Substitutions in a minibinder against a Streptomyces putative amidase

The target is a putative amidase domain-containing protein from Streptomyces, possibly a single domain of it.

Target sequence: MNPDGSLTTELTAGPVRFDRGGTWVAVDTDLTERADGWASRNLGTKWEYGQDCTNFVSKARYHGGKMKTRAGGRKHGRAWWQQYYFFGTVKNKSYTWSGAENFRRHMINYRKAQFAHAHNARAGDIVLFKWKKERAYNHVAVVSANRHGVQLLQHGGVGRTSLAAAIARYRKSSNYIERVVILRPRSRG

Starting binder, 66 residues: DDDDDDDGDDRRFDRLMAELKELVRSGASLSEIRDMLRKIQRFADENNFEVNIDIPAVLKIVAKAQ

The two are predicted to dock like this:
Amino acid sequence: MNPDGSLTTELTAGPVRFDRGGTWVAVDTDLTERADGWASRNLGTKWEYGQDCTNFVSKARYHGGKMKTRAGGRKHGRAWWQQYYFFGTVKNKSYTWSGAENFRRHMINYRKAQFAHAHNARAGDIVLFKWKKERAYNHVAVVSANRHGVQLLQHGGVGRTSLAAAIARYRKSSNYIERVVILRPRSRG
Amino acid sequence: DDDDDDDGDDRRFDRLMAELKELVRSGASLSEIRDMLRKIQRFADENNFEVNIDIPAVLKIVAKAQ
């Protein structure tokens, strides 16, 4: 496992992060699993932004996972919000709401998300992708299942796909998927 | 010092949205409301605000309310 909690692309999961003392911290599975339910139901909805992957996952966290917004300046890492005006015909959002790297740091630094790995990922977990030539994570998806390998729901690429297939799509590219992080939300707040 | 510039831009956006709401409440023409929406879009573009403004849809809502 890399120092940032990410995995090299061979789907070897890193260790599940424990609370101090090595004890498994109880995670509200209803919060985690409801995010994937929302994501599944809303996969076919129109994209709100040109790069919609993070907005989609944020909406799944908010509507399905009941994660509370946090006020603050639009570029601040701790902030996490969206605003709709005129019945959604005008939309604004924080950077952490719509940017994959900003969202990753927000979840790790401010929401105490746990690191999971491919063999124990479960519905509602969050998968972030970093390509070799990019300095930042730039794609994010929701886990829908793991019965036959990690399955994903996403706005970007193939909407319903396996993690293995997503990685394989770029295997021969000079800009292959270099790192994957799987995050498990810990709390609503 | 990024934080100061970002805070000011957020306040400016909020003021522009308040002006738009007031134009709508006061019964301004659709042309005036369209001009304000275009002003807000320009502000967003110039300051790297990624906002989604569906001008025709806003104008439909306003027209039905008036």
């Amino acid at each position: 496992m890399n120092p940032d909690g990410s995995l090299t692309t061979e789907l070897t999961a890193g260790p599940v992060r424990f609370d101090r003392g090595g004890t498994w911290v109880a995670v509200d599975t209803d919060l985690t699993e409801r995010a994937d339910g929302w994501a599944s139901r809303n996969l076919g909805t129109k994209w709100e932004y040109g790069q919609d992957c993070t907005n989609f996952v944020s909406k799944a966290r908010y509507h399905g996972g009941k994660m509370k917004t946090r006020a603050g300046g639009r570029k601040h890492g701790r902030a996490w919000w969206q605003q709709y005006y005129f019945f959604g015909t005008v939309k604004n959002k924080s950077y952490t709401w719509s940017g994959a790297e900003n969202f990753r740091r927000h979840m790790i630094n401010y929401r105490k998300a746990q690191f999971a790995h491919a063999h124990n990922a479960r519905a509602g977990d969050i998968v972030l992708f970093k390509w070799k030539k990019e300095r930042a994570y730039n794609h994010v998806a929701v886990v829908s299942a793991n019965r036959h390998g990690v399955q994903l729901l996403q706005h970007g690429g193939v909407g319903r796909t396996s993690l293995a297939a997503a990685i394989a799509r770029y295997r021969k590219s000079s800009n292959y998927i270099e790192r994957v992080v799987i995050l498990r939300p810990r709390s609503r707040g | 010092d990024d934080d100061d510039d970002d805070d000011g831009d957020d306040r400016r956006f909020d003021r522009l949205m308040a002006e738009l709401k007031e134009l709508v409440r006061s019964g301004a023409s659709l042309s005036e409301i369209r001009d304000m929406l275009r002003k807000i879009q320009r502000f967003a573009d110039e300051n790297n605000f990624e906002v989604n403004i569906d001008i025709p849809a806003v104008l439909k809502i306003v027209a039905k309310a008036q």

The site centres on a target strand, T89 to K93, which pairs with a short binder strand. Nearby, the target's aromatic Y85, F86 and F87 meet binder helices 1 and 3, while a target loop presents R74 and K75 to aspartates on helix 1. All structures and outcomes here are computed, so statements about binding describe predicted interface quality, untested by experiment.

1. F13P, in helix 1 of the starting baseline, is predicted to weaken binding greatly. The phenylalanine rests against target Y85 and N92, whereas the proline variant cannot be placed reliably on the target. Proline removes both the aromatic ring and a backbone NH, so lost packing and a disturbed helix are each plausible causes.

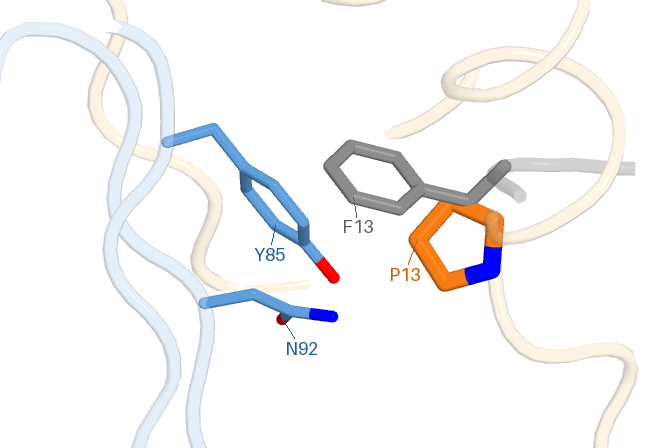
F13P, with the old side chain in gray, the new one in orange and target Y85 and N92 in blue. Throughout, dashed lines are the polar contacts of just the one model drawn; only those that persist from model to model count as bonds in the text.

2. F13V ranks far worse than the baseline. Valine only grazes target R74 and N92 and does not reach Y85. Binder M17 picks up target V90, but binder D6 loses its salt bridge to K75. Together with the proline result, this suggests that position 13 needs a large side chain that sits comfortably in a helix.

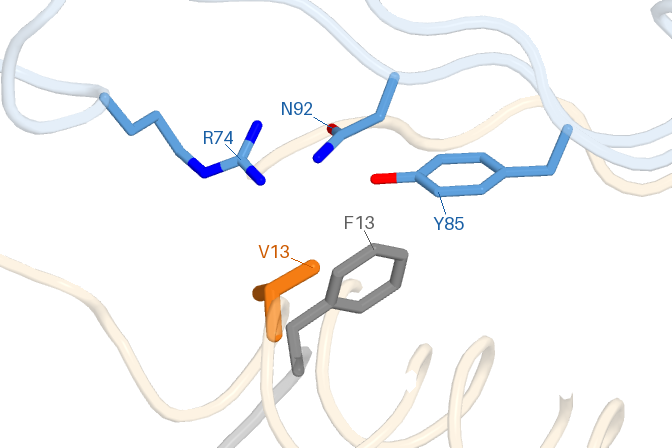
F13V beside target R74, Y85 and N92.

3. With F49M, in the loop before the binder strand, predicted binding is stronger. Both side chains lie against target R74, and the contact changes appear nearby. Binder E50 trades its salt bridge with target K93 for a backbone-to-backbone hydrogen bond and adds bonds to Y49 and S98, while binder N52 loses its bond to the E48 backbone. Flexible methionine may let the loop settle more closely. F49M joins the baseline.

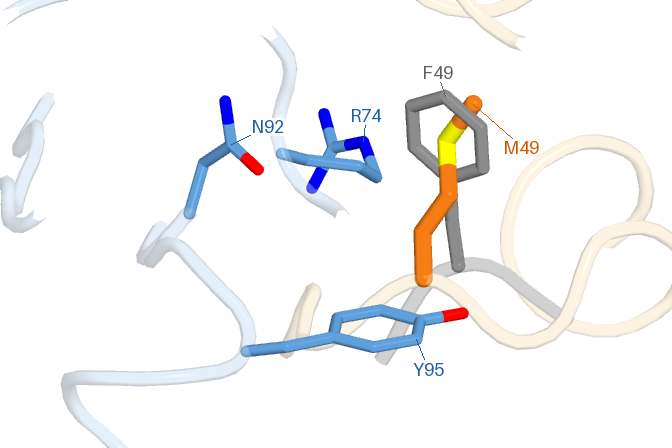
F49M with target R74, N92 and Y95.

4. The predicted effect of D10F, in helix 1, is negative. Aspartate lies against target R74, pairs with its charge and hydrogen-bonds to its backbone; phenylalanine meets target W81 instead. Binder D9 takes up a salt bridge to R74, but the binder loop loses backbone bonds to target Y49, K93 and Y95. The new contacts apparently do not repay these losses.

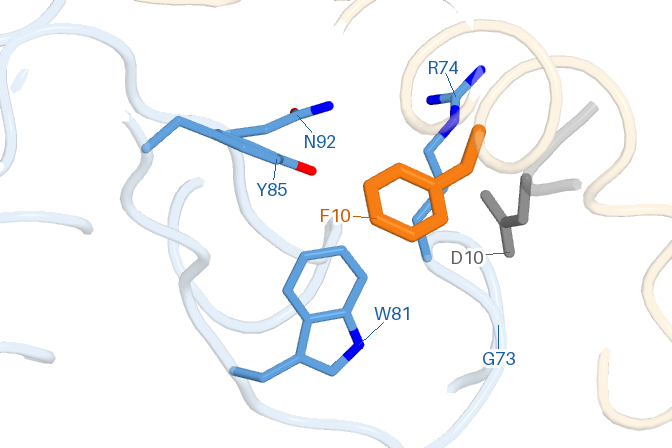
D10F among target G73, R74, W81, Y85 and N92.

5. D6F, a helical turn earlier, ranks worse. In the current baseline, D6 contacts target K75 and hydrogen-bonds to its backbone. Phenylalanine cannot form that side-chain bond and lies against target G73, probably a poor exchange beside this positively charged loop.

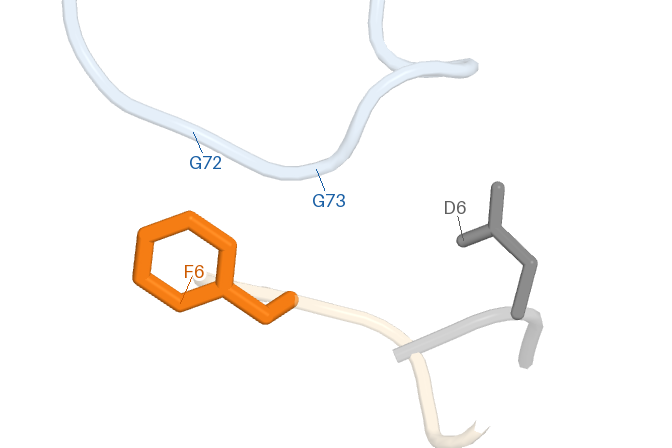
D6F near target G72 and G73, with the old binder laid onto the new pose.

6. Predicted binding is weaker with D4L, near the start of helix 1. The aspartate has no persistent target contact, and leucine gains one with target H76, so the contacts do not explain the decline.

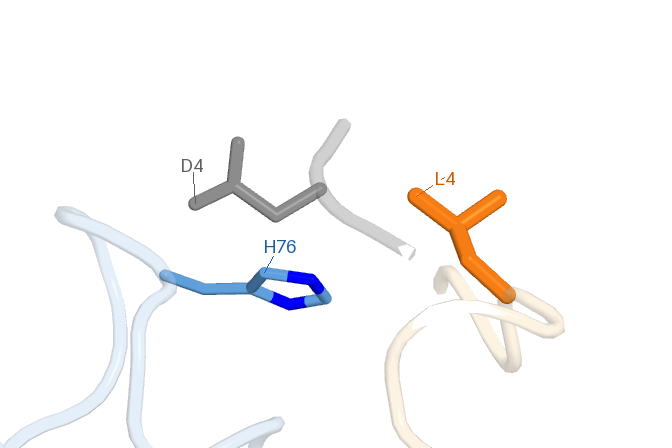
D4L near target H76, with the old binder superimposed on the new pose.

7. The variant combining D10N, N52D and K64A ranks far worse. Binder N10 leaves target R74 for W81 and N92. On the binder strand, D52 keeps the backbone bond to target K91 and adds a salt bridge to it, while position 64 in helix 3 makes no lasting contact either way. Binder E50 loses its hydrogen bonds to target Y49, K93 and S98. The losses at positions 10 and 50 may outweigh the gains, but no single substitution can be blamed.

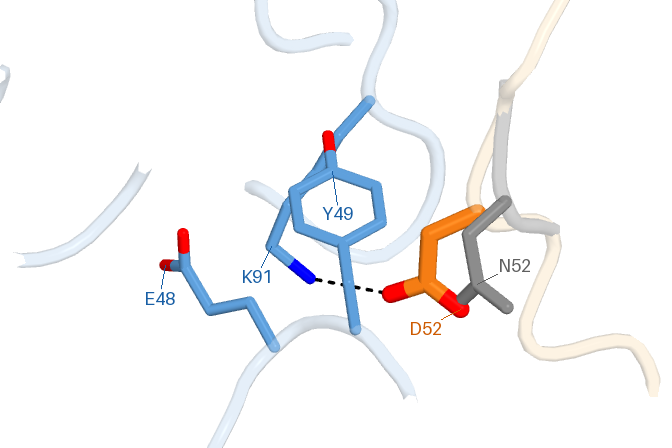
N52D with target E48, Y49 and K91.

8. N52W is predicted to weaken binding. Asparagine sits against target Y49 and pairs with the K91 backbone. Tryptophan preserves both interactions, spreads over target E48, T89 and K91, and hydrogen-bonds to the E48 backbone. Its bulk may be awkward beside the paired strands, though the contacts show no clear penalty.

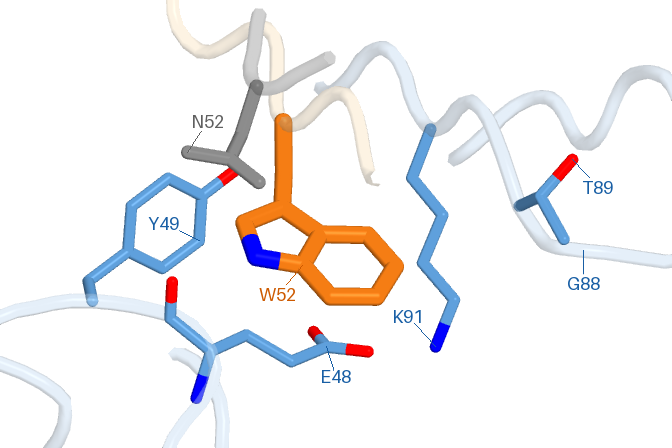
N52W alongside target E48, Y49, G88, T89 and K91.

9. For E50N, in the binder loop, the predicted effect is positive. Asparagine retains the backbone hydrogen bonds to target Y49 and K93 and the bond to S98, giving up only the contact with Y95. With no new partner, the benefit may come from removing a charge that is costly to shield from water. E50N is carried forward with F49M.

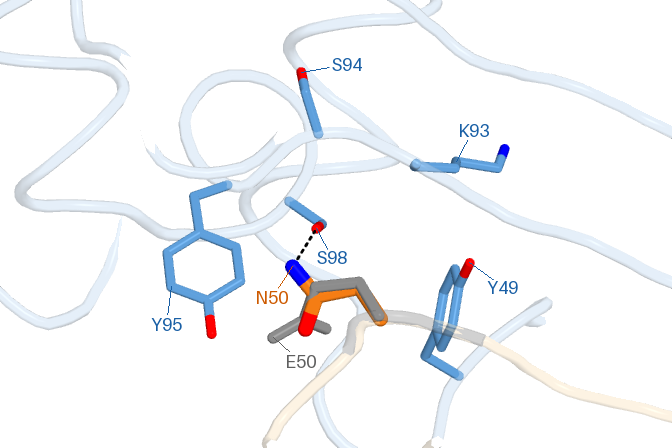
E50N with target Y49, K93, S94, Y95 and S98.

10. M49Q makes predicted binding much weaker. Glutamine stays against target R74, as methionine does, and even adds a hydrogen bond to it. Since phenylalanine also works here, though less well than methionine, the position seems to prefer a nonpolar side chain, perhaps to cover the hydrocarbon part of the arginine.

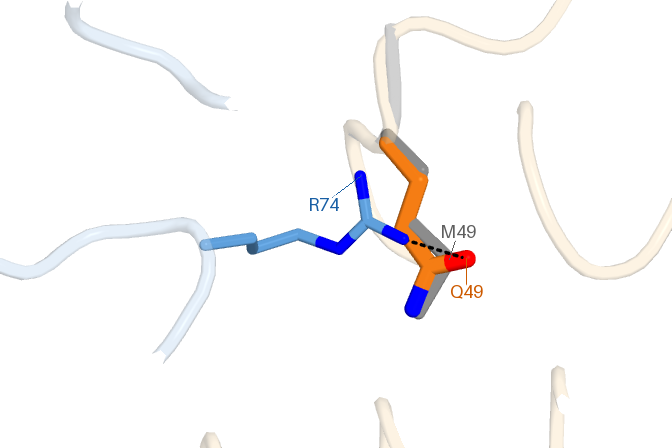
M49Q next to target R74.

11. N50L leaves predicted binding essentially unchanged, and the baseline keeps asparagine. Leucine loses the hydrogen bond to target S98 but still touches that residue, reaches Y95 and preserves the backbone bonds to Y49 and K93. Added packing may offset the lost bond, and the tie fits a preference for an uncharged residue here.

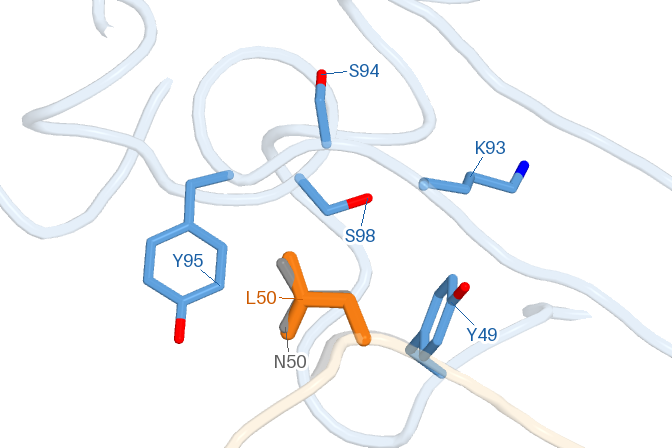
N50L among target Y49, K93, S94, Y95 and S98.

12. Together, D10V, F13T and M49V have a strongly negative predicted effect. The original residues engage target R74, Y85 and N92, but the variant has no dependable bound arrangement from which to read new contacts. Threonine resembles the valine that fares poorly at position 13, although the three effects cannot be separated.

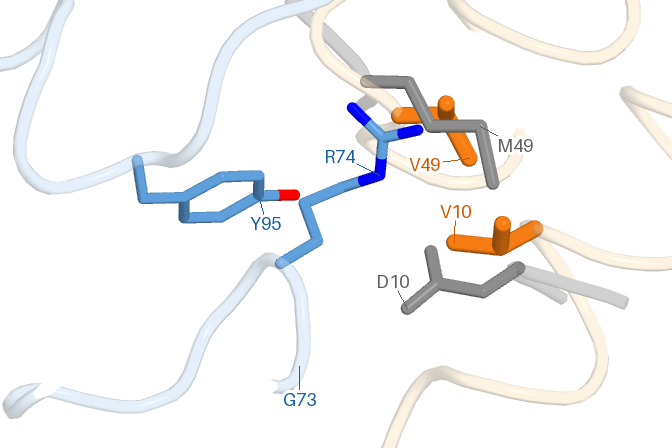
D10V and M49V with target G73, R74 and Y95.

13. N52W, now on the baseline carrying N50, again ranks worse. Tryptophan keeps the contact with target Y49 and the K91 backbone bond, and adds packing against T89 and K91. In helix 1, binder D6 gains a bond to the K75 backbone while binder D10 stops packing against R74. The repeat suggests that extra bulk at position 52 is unhelpful in either background.

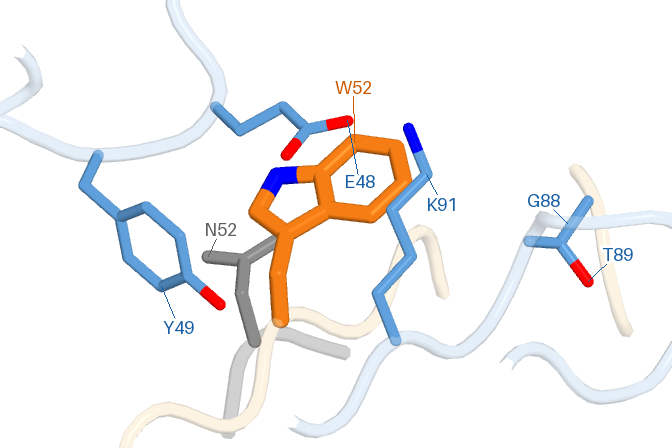
N52W near target E48, Y49, G88, T89 and K91.

14. A57L, in helix 3, is predicted to weaken binding sharply. Both residues touch target T89, while elsewhere binder D10 loses its packing and backbone hydrogen bond with target R74. Leucine may be too large for the space beside T89 and so shift the binder, but the contacts alone do not account for so large a drop.

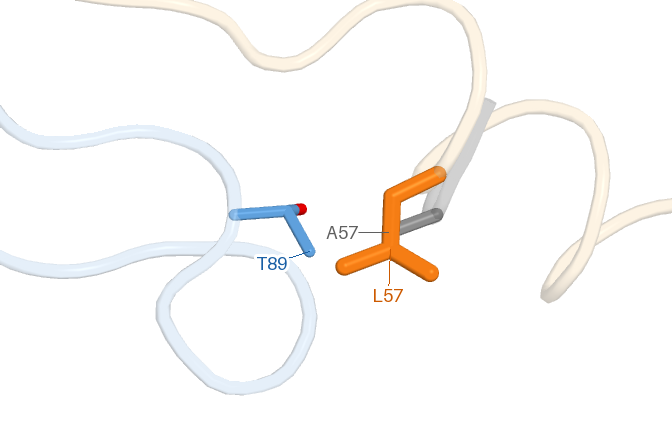
A57L beside target T89.

15. With D14L, N50L and V58A combined, predicted binding is stronger. In helix 1, L14 reaches target Y85, where aspartate has no stable contact. L50 again exchanges the S98 hydrogen bond for contact with Y95, and A58 in helix 3 still meets target F86 and T89. Binder M17 gains target V90, binder N52 bonds to the E48 backbone, and binder D54 forms a salt bridge with K46. Binder A57 leaves T89, and D10 retains only its salt bridge to R74. Since N50L alone is neutral, the gain plausibly involves covering Y85, trimming helix 3, or the combination. All three substitutions enter the baseline.

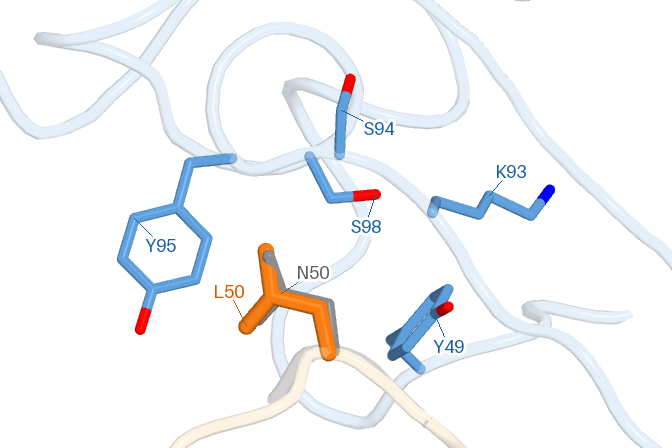
N50L within the triple variant, with target Y49, K93, S94, Y95 and S98.

16. L20A, in helix 1, ranks about level with the baseline and is not kept. Alanine still touches target F86, and binder M17, I33 and L37 now contact that ring too. These neighbours appear to compensate for the smaller side chain.

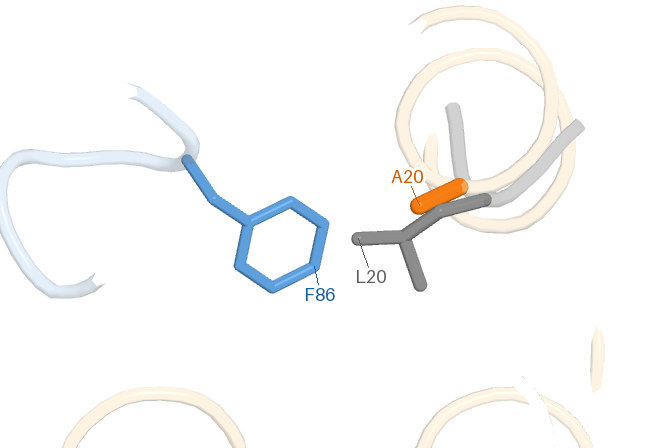
L20A next to target F86.

17. Predicted binding is far weaker with V51F, on the binder strand. Valine contacts target N92, and phenylalanine adds V90, as does binder F13. However, binder L14 and M17 both lose target Y85, and L50 loses its backbone bond to K93. The ring probably crowds the interface, displacing both helix and loop.

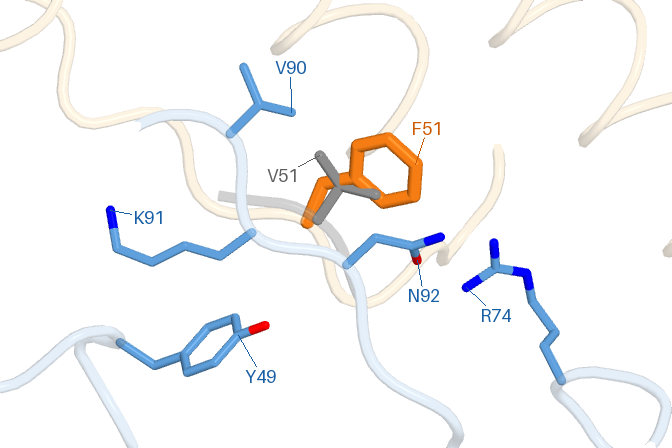
V51F among target Y49, R74, V90, K91 and N92.

18. The predicted effect of I53V, also on the strand, is roughly neutral, so isoleucine stays. Valine maintains the contact with target V90, which binder F13 now shares, while binder N52 loses its bond to the E48 backbone. A slightly smaller, similarly branched side chain seems sufficient.

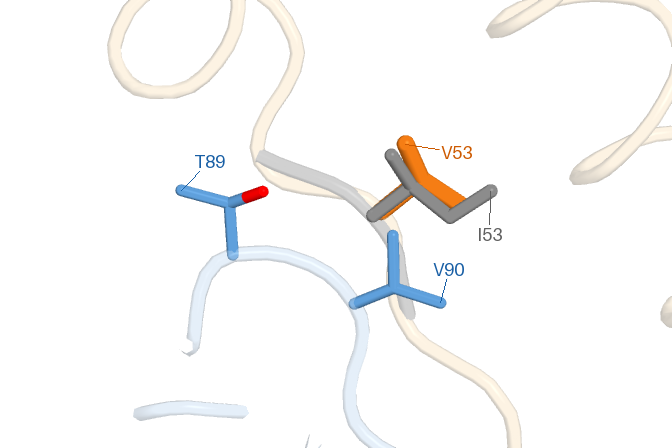
I53V with target T89 and V90.

The best design is variant 15, which differs from the start by D14L, F49M, E50L and V58A. It ranks far better than the starting binder, and its interface is predicted with confidence.

Final sequence: DDDDDDDGDDRRFLRLMAELKELVRSGASLSEIRDMLRKIQRFADENNMLVNIDIPAALKIVAKAQ

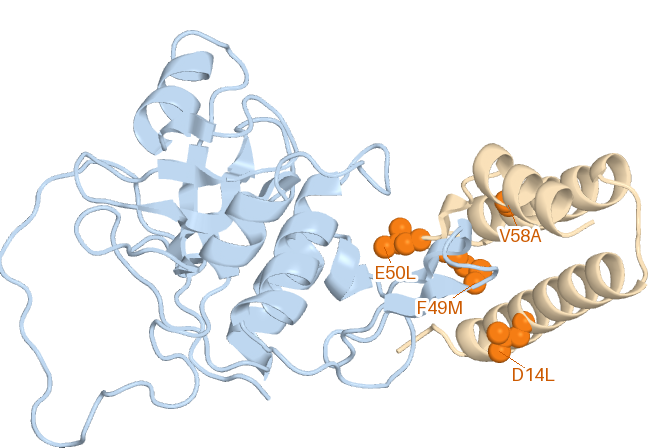
The final complex, with the target in pale blue, the binder in pale orange and side chains that differ from the start as orange spheres.

Against this target, the predictions favor a binder whose backbone at positions 50, 52 and 54 pairs with target K93, K91 and T89. Along that stretch they prefer flexible, nonpolar methionine at 49 against target R74, uncharged asparagine or leucine at 50, compact valine at 51 and asparagine at 52. Either isoleucine or valine serves at 53.

They also favor a hydrophobic face over the target's aromatic patch, with binder F13 on Y85, joined in the best design by L14 and M17. Around target F86 there is room for leucine or alanine at binder position 20, while near T89 the best design has alanines at 57 and 58. Aspartates at binder positions 6 and 10 suit target K75 and R74.

The predictions disfavor proline or valine at 13, glutamine at 49, added bulk at 51, 52 or 57, and the hydrophobic replacements tried for D4, D6 and D10. An added contact is no assurance of stronger predicted binding, especially when backbone pairing or coverage of target Y85 is lost in exchange.